Client: My target is a histidine kinase from Eubacteriales, possibly just one domain of it. What chemical problem does this site pose for a nanobody?

Consultant: The site is largely helical and mixes oily side chains with acidic ones. A binder has to cover the oily surface without stranding those charges away from water. All structures here are computed rather than measured, and each substitution's effect is inferred from the predicted interface.

Client: The target sequence is: MREDKSMLETLEQWGCETEKTMERFLDDKEFYQECYDLFIGGEGLEHLKCELDEGRITDAFVNAHGMKGTASNLGLVPIANILSKIVEPLRAGKTDGVMEQYDQLCEIWKKYATLCKNN

The starting nanobody, numbered sequentially along its chain, is: QVQLQESGGGLVQPGGSLRLSCAASGFTLSSRIIRWYRQAPGEEREFVAFIRSSDGTTNYADSVKGRFTISRDNGKNTLYLQMNSLKPEDTAVYFCVAVDPGFRISWGQGTQVTVSS

Structure prediction before any mutation:
Amino acid sequence: MREDKSMLETLEQWGCETEKTMERFLDDKEFYQECYDLFIGGEGLEHLKCELDEGRITDAFVNAHGMKGTASNLGLVPIANILSKIVEPLRAGKTDGVMEQYDQLCEIWKKYATLCKNN
Amino acid sequence: QVQLQESGGGLVQPGGSLRLSCAASGFTLSSRIIRWYRQAPGEEREFVAFIRSSDGTTNYADSVKGRFTISRDNGKNTLYLQMNSLKPEDTAVYFCVAVDPGFRISWGQGTQVTVSS
Repeated sequence: MREDKSMLETLEQWGCETEKTMERFLDDKEFYQECYDLFIGGEGLEHLKCELDEGRITDAFVNAHGMKGTASNLGLVPIANILSKIVEPLRAGKTDGVMEQYDQLCEIWKKYATLCKNN
Repeated sequence: QVQLQESGGGLVQPGGSLRLSCAASGFTLSSRIIRWYRQAPGEEREFVAFIRSSDGTTNYADSVKGRFTISRDNGKNTLYLQMNSLKPEDTAVYFCVAVDPGFRISWGQGTQVTVSS
């Protein structure tokens, strides 16, 4: 069956960096898909929510900062941009506006989850 | 800082065997996804095998399945690729690739395997 629109075409349309990302992943689409599924299908959002709800700002910062780095390595620019808006207040020990950005992160995450193969 | 060093390549006759090693420094192999790739002259890189550190899951390219076995020795921080029943089409530079939890990719310079009658 012919697929009209690939995962990479969709990610590019969403503003992601695909060309240099695939070079980093040795042009191995199955390898990239596996790593994508592990990140997007992982527990990062749930853990970040718990840390924010419990006021554990340092833990939330470490988590969000790591998630941003991972998103960048996977070329997921829109996700990395939202995470930057979470990371910077948390770096300063502040939570103003963070939950609004977290809610936006959850919405974009739902969109990105549609490209996971086992979801 | 993260370094991978392949060894064990060489010249072997068809039907022969070689065991490749990938020694890691600057990180612990048990916490990584490790993959073997190969590249023949004038060809694109080809996936060969992987082992996932978290559950020991292995996978092989169809062209090598049943002939190659990937394994690791965490005590020596070393990954192995046992290559049996070698064929001329297995001739390539073989290199290992490590993927950390943040999905950064590191690889070595490779080791040459030549299968020739």

How do they meet?

Consultant: The binder's Arg35 forms salt bridges with target Asp28 and Glu34. Its CDR3 loop supplies hydrophobic contacts, while framework residues Tyr37 and Trp107 rest against target Leu26. Each candidate is compared with the template, meaning the best design so far.

Client: What does Phe103Tyr, in CDR3, do?

Consultant: It ranks lower. Phe103 sits against target Cys35, Leu38 and Thr70, whereas the tyrosine variant cannot be placed reliably. The added hydroxyl may be hard to accommodate in these mostly nonpolar surroundings.

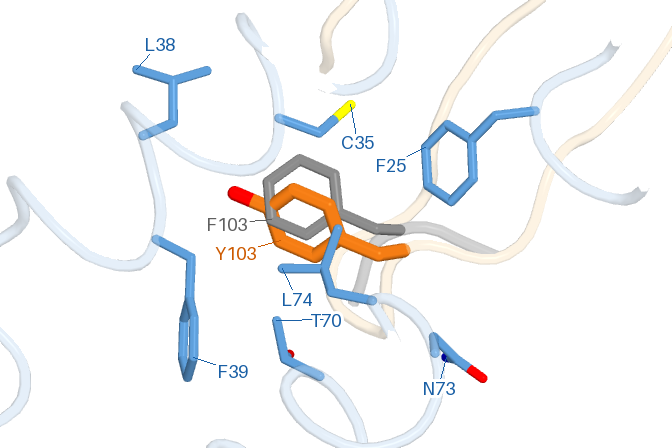
Phe103Tyr near target Cys35, Leu38 and Thr70, with the old side chain gray, the new one orange and target residues blue. The close-ups each come from a single predicted structure, whose polar contacts are dashed; a bond that most other predictions lack is treated as absent in the text.

Client: And Phe103Asn?

Consultant: Predicted affinity is much lower, again without a dependable binding geometry. A short polar amide probably cannot replace the ring's hydrophobic contact with target Cys35 and Leu38.

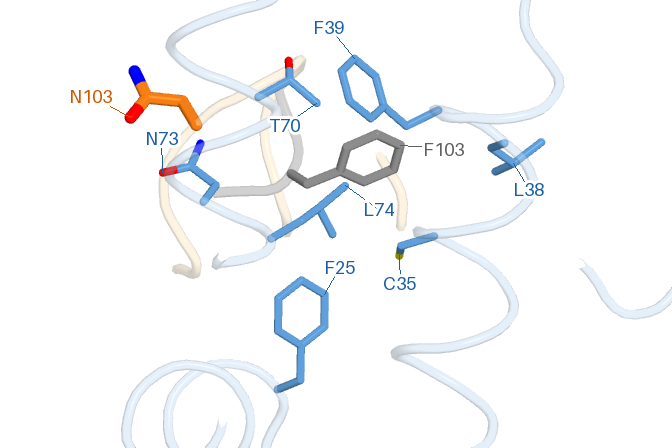
Phe103Asn laid onto the template's pose, near target Cys35, Leu38 and Thr70.

Client: What about Val99Leu, also in CDR3?

Consultant: That is predicted to be deleterious. Val99 touches target Phe31, and with leucine the arrangement becomes uncertain. Both are hydrophobic, so I suspect the extra bulk.

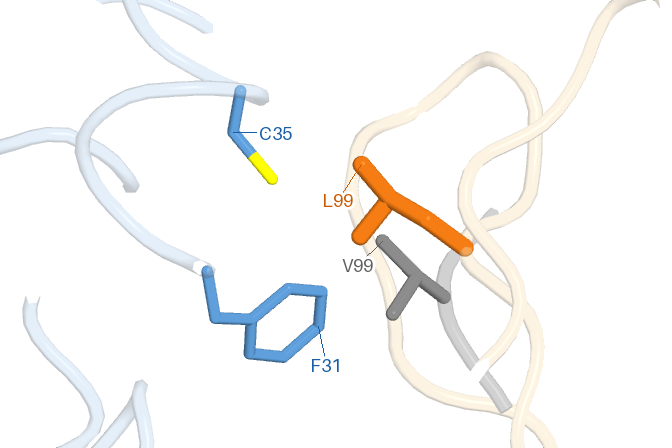
Val99Leu beside target Phe31 and Cys35.

Client: How does Gly102Asp fare in the same loop?

Consultant: It is predicted to be neutral, so the template stays. Either residue hydrogen-bonds to target Asn73 through its backbone, an interaction that needs no particular side chain.

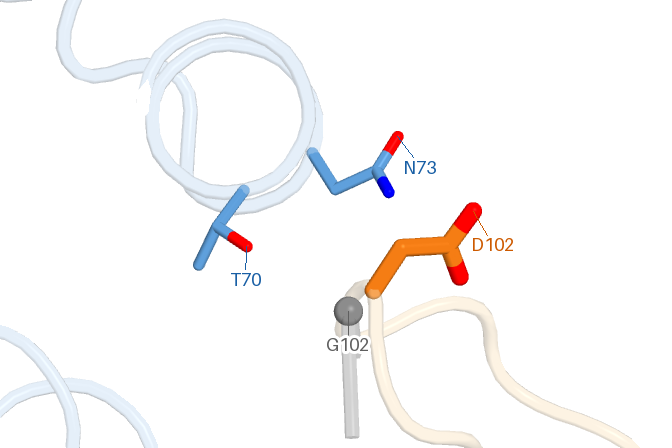
Gly102Asp beside target Thr70 and Asn73.

Client: Suppose Phe103Arg and Ile105Leu come together in CDR3.

Consultant: The candidate ranks far lower. In the template, Phe103 meets target Cys35, Leu38 and Thr70, and Ile105 meets Phe25 and Phe31; the variant has no trustworthy placement. Burying arginine's charge could be costly, but the two effects cannot be separated.

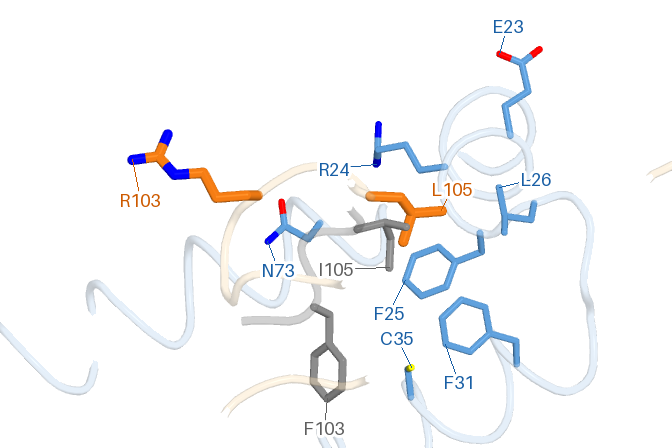
Phe103Arg and Ile105Leu laid onto the template's pose, near target Phe25, Phe31 and Cys35.

Client: And Ile105Asn alone?

Consultant: It is predicted to be strongly deleterious, leaving the complex poorly defined. Isoleucine offers hydrocarbon to the rings of target Phe25 and Phe31, where an amide would probably give up water with little in return.

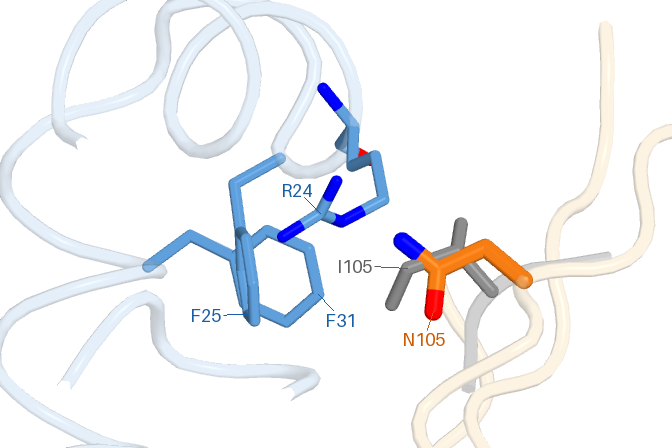
Ile105Asn laid onto the template's pose, near target Arg24, Phe25 and Phe31.

Client: What happens with Pro101Glu plus Gly102Tyr in CDR3?

Consultant: Predicted affinity is higher, and this becomes the template. Glu101, like the proline, only grazes target Thr70. Tyr102 keeps the backbone hydrogen bond to Asn73 and adds contact with Gly66, whose lack of a side chain leaves room for a ring. The binder's Ile33 also gains contact with target Phe31 and Cys35. The loop may have settled differently, though neither substitution can take the credit alone.

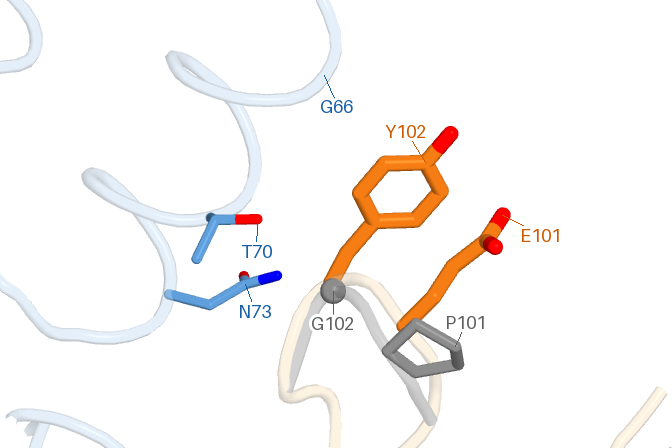
Pro101Glu and Gly102Tyr near target Gly66, Thr70 and Asn73.

Client: How does Val99Leu do on this template?

Consultant: It ranks lower. Leucine reaches target Cys35 as well as valine's partner Phe31, yet the extra contact brings no advantage. That would fit a cramped position.

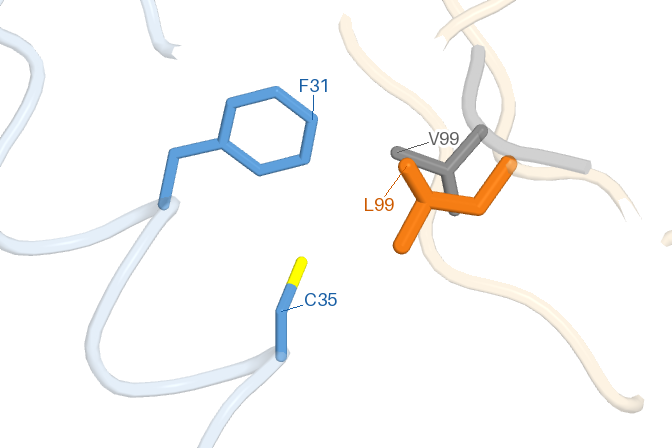
Val99Leu against target Phe31 and Cys35.

Client: What of Arg35Ser in CDR1, combined with Phe103Ala?

Consultant: Predicted affinity falls sharply, and no reliable complex emerges. Serine cannot reproduce arginine's salt bridges to target Asp28 and Glu34, or its contact with Phe31. Alanine removes a ring that in this template touches target Cys35, Leu38, Phe39, Thr70 and Leu74. Either loss could matter.

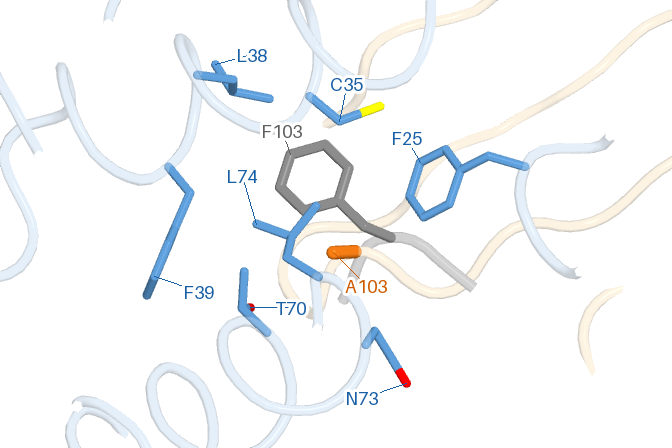
Phe103Ala, one of the paired substitutions, near target Cys35, Leu38, Phe39, Thr70 and Leu74.

Client: And Phe103Tyr on the current template?

Consultant: This time it ranks far lower, with its placement unresolved. Phenylalanine's neighbours now include target Phe39 and Leu74, suggesting an oily pocket with little space or hydrogen bonding to offer a hydroxyl.

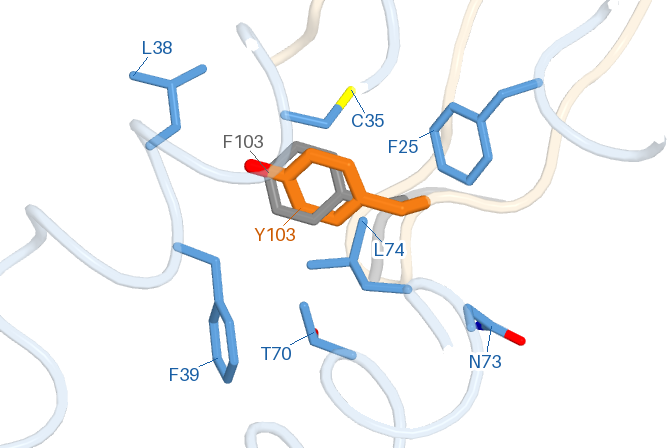
Phe103Tyr near target Leu38, Phe39 and Leu74.

Client: What about Phe103Met?

Consultant: It is predicted to be beneficial and is carried forward. Methionine retains target Cys35, Leu38, Thr70 and Leu74 while giving up Phe39, and the binder's framework Arg45 gains contact with target Leu26. A flexible nonpolar chain may follow the pocket's shape better than a rigid ring.

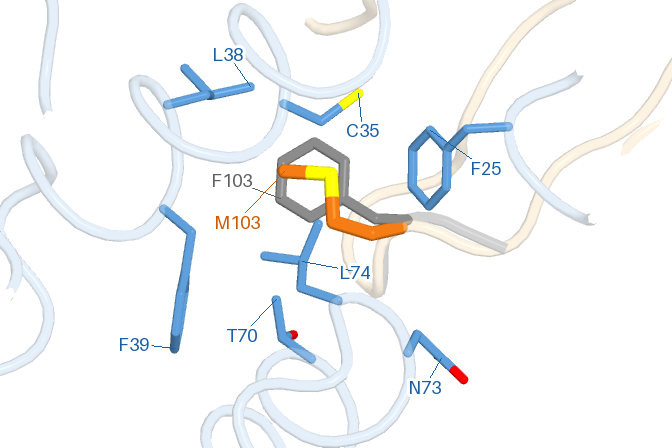
Phe103Met among target Cys35, Leu38, Thr70 and Leu74.

Client: How about Arg52Val in CDR2 together with Ile105Asp?

Consultant: The pair is predicted to be strongly deleterious, and the model cannot settle on a binding mode. Arg52 only brushes target Glu34, whereas Ile105 lies against Phe25 and Phe31. A carboxylate beside those rings is my main suspect, given the asparagine result, but losing a positive charge near Glu34 may contribute.

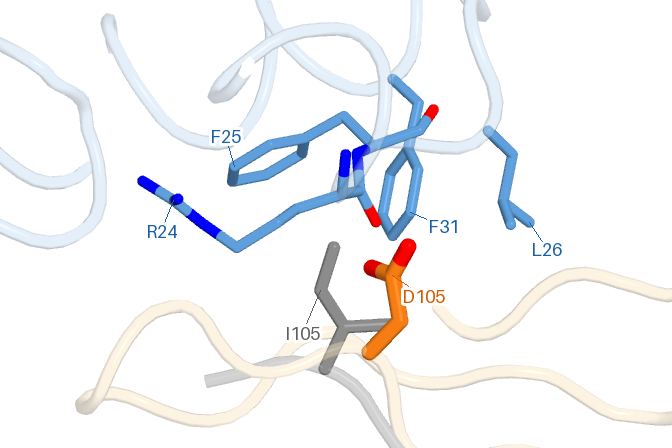
Ile105Asp, one of the paired substitutions, laid onto the template's pose near target Phe25 and Phe31.

Client: What does Ser53Leu do in CDR2?

Consultant: It ranks higher and joins the template. Neither serine nor leucine touches the target consistently. Elsewhere, the binder's Arg32 gains contact with target Leu38, and its Ile33 loses target Phe31. The effect may be indirect; the contacts do not explain it.

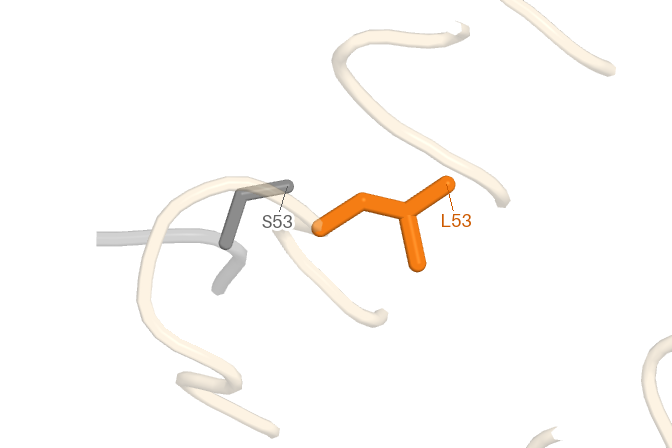
Ser53Leu, with no target residue close enough to be drawn.

Client: And Ile105Phe?

Consultant: Predicted affinity is much lower. The ring keeps isoleucine's partners, target Phe25 and Phe31, and adds Arg24. However, the binder's Arg32 loses target Leu38 and its Val97 loses target Phe31. The larger side chain may push the surfaces out of register.

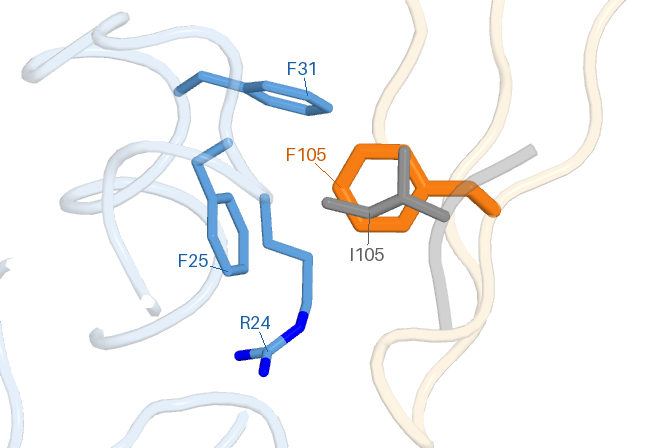
Ile105Phe beside target Arg24, Phe25 and Phe31.

Client: How does Ile33Leu, in CDR1, compare?

Consultant: It ranks about the same, so isoleucine stays. Both isomers touch target Glu34 and Leu38, and leucine also reaches Phe31, with no evident gain.

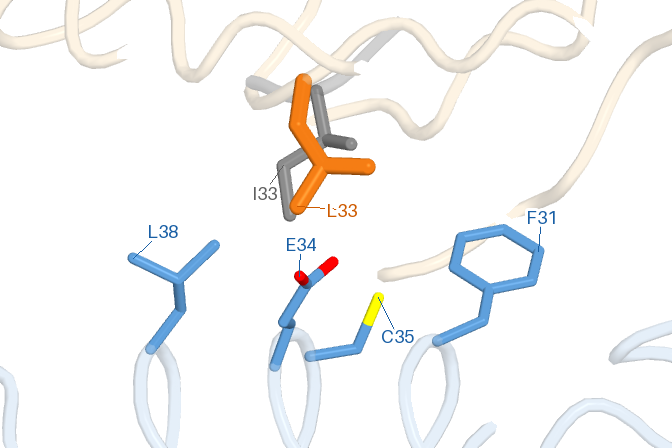
Ile33Leu beside target Phe31, Glu34 and Leu38.

Client: What about Val99Ala?

Consultant: Predicted affinity rises, giving a new template. Valine here touches target Phe31 and Cys35; alanine keeps only Phe31, while the binder's Ile33 regains its own contact with that ring. Taken with the leucine results, this suggests that a small side chain lets neighbouring residues fit more closely.

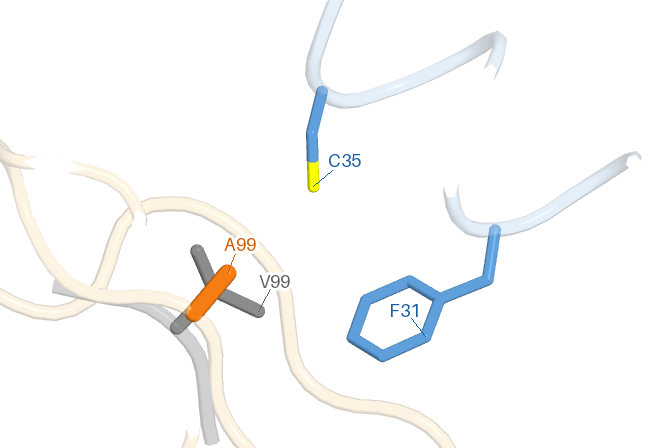
Val99Ala near target Phe31 and Cys35.

Client: And Ile33Leu with Ala99 in place?

Consultant: Here it is predicted to be deleterious. Both residues touch target Phe31, Glu34, Cys35 and Leu38, so the contacts offer no explanation. Isoleucine's branching may suit this arrangement better, although the same substitution is neutral on the previous template.

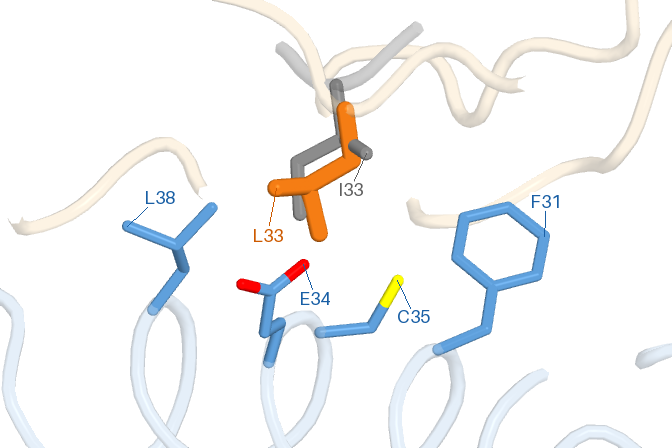
Ile33Leu among target Phe31, Glu34, Cys35 and Leu38.

Client: What does Arg104Glu do in CDR3?

Consultant: It ranks lower. Either side chain has only a glancing contact with target Asn73. Reversing the charge near an acidic surface could be unfavorable, but no direct contact shows this.

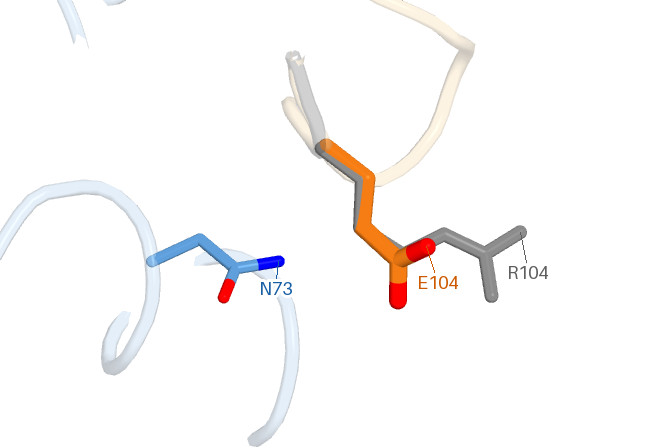
Arg104Glu near target Asn73.

Client: Which design is best overall?

Consultant: The one carrying Ser53Leu, Val99Ala, Pro101Glu, Gly102Tyr and Phe103Met. It ranks far higher than the start and its predicted interface is confident, although whether it really binds is unknown.

Its sequence is: QVQLQESGGGLVQPGGSLRLSCAASGFTLSSRIIRWYRQAPGEEREFVAFIRLSDGTTNYADSVKGRFTISRDNGKNTLYLQMNSLKPEDTAVYFCVAADEYMRISWGQGTQVTVSS

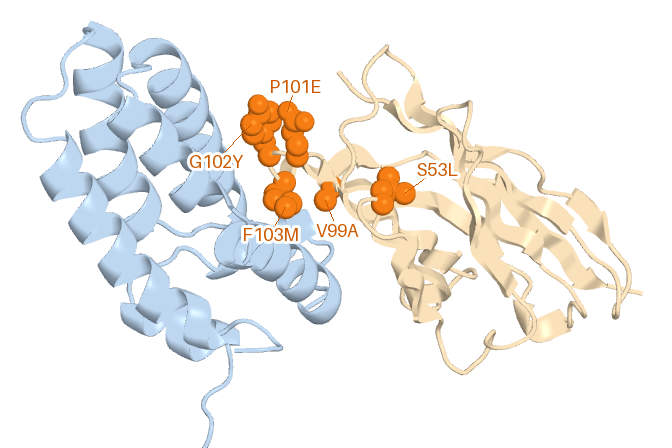
The final complex, with the target pale blue, the binder pale orange and side chains that differ from the start as orange spheres.

Client: So what does this target want from a binder?

Consultant: The predictions favor hydrophobic side chains of the right size and shape. Binder position 103 does best with methionine, ahead of phenylalanine, in the pocket formed by target Cys35, Leu38, Thr70 and Leu74. Position 105 favors isoleucine against target Phe25 and Phe31. Position 99 prefers a small alanine beside Phe31, with the binder's Ile33 covering the adjoining helix surface.

Around that core, the best design keeps Arg35 paired with target Asp28 and Glu34, and framework Tyr37, Arg45 and Trp107 around target Leu26, though none of these is varied alone. Its Tyr102, introduced with Glu101, covers target Gly66 and preserves the backbone hydrogen bond to Asn73. Leu53 is favored for unclear reasons.

The predictions argue against polar side chains at 103 or 105, even tyrosine at 103, against extra bulk at 99 or 105, and against glutamate at 104. At this site they favor a close fit over simply touching more target residues.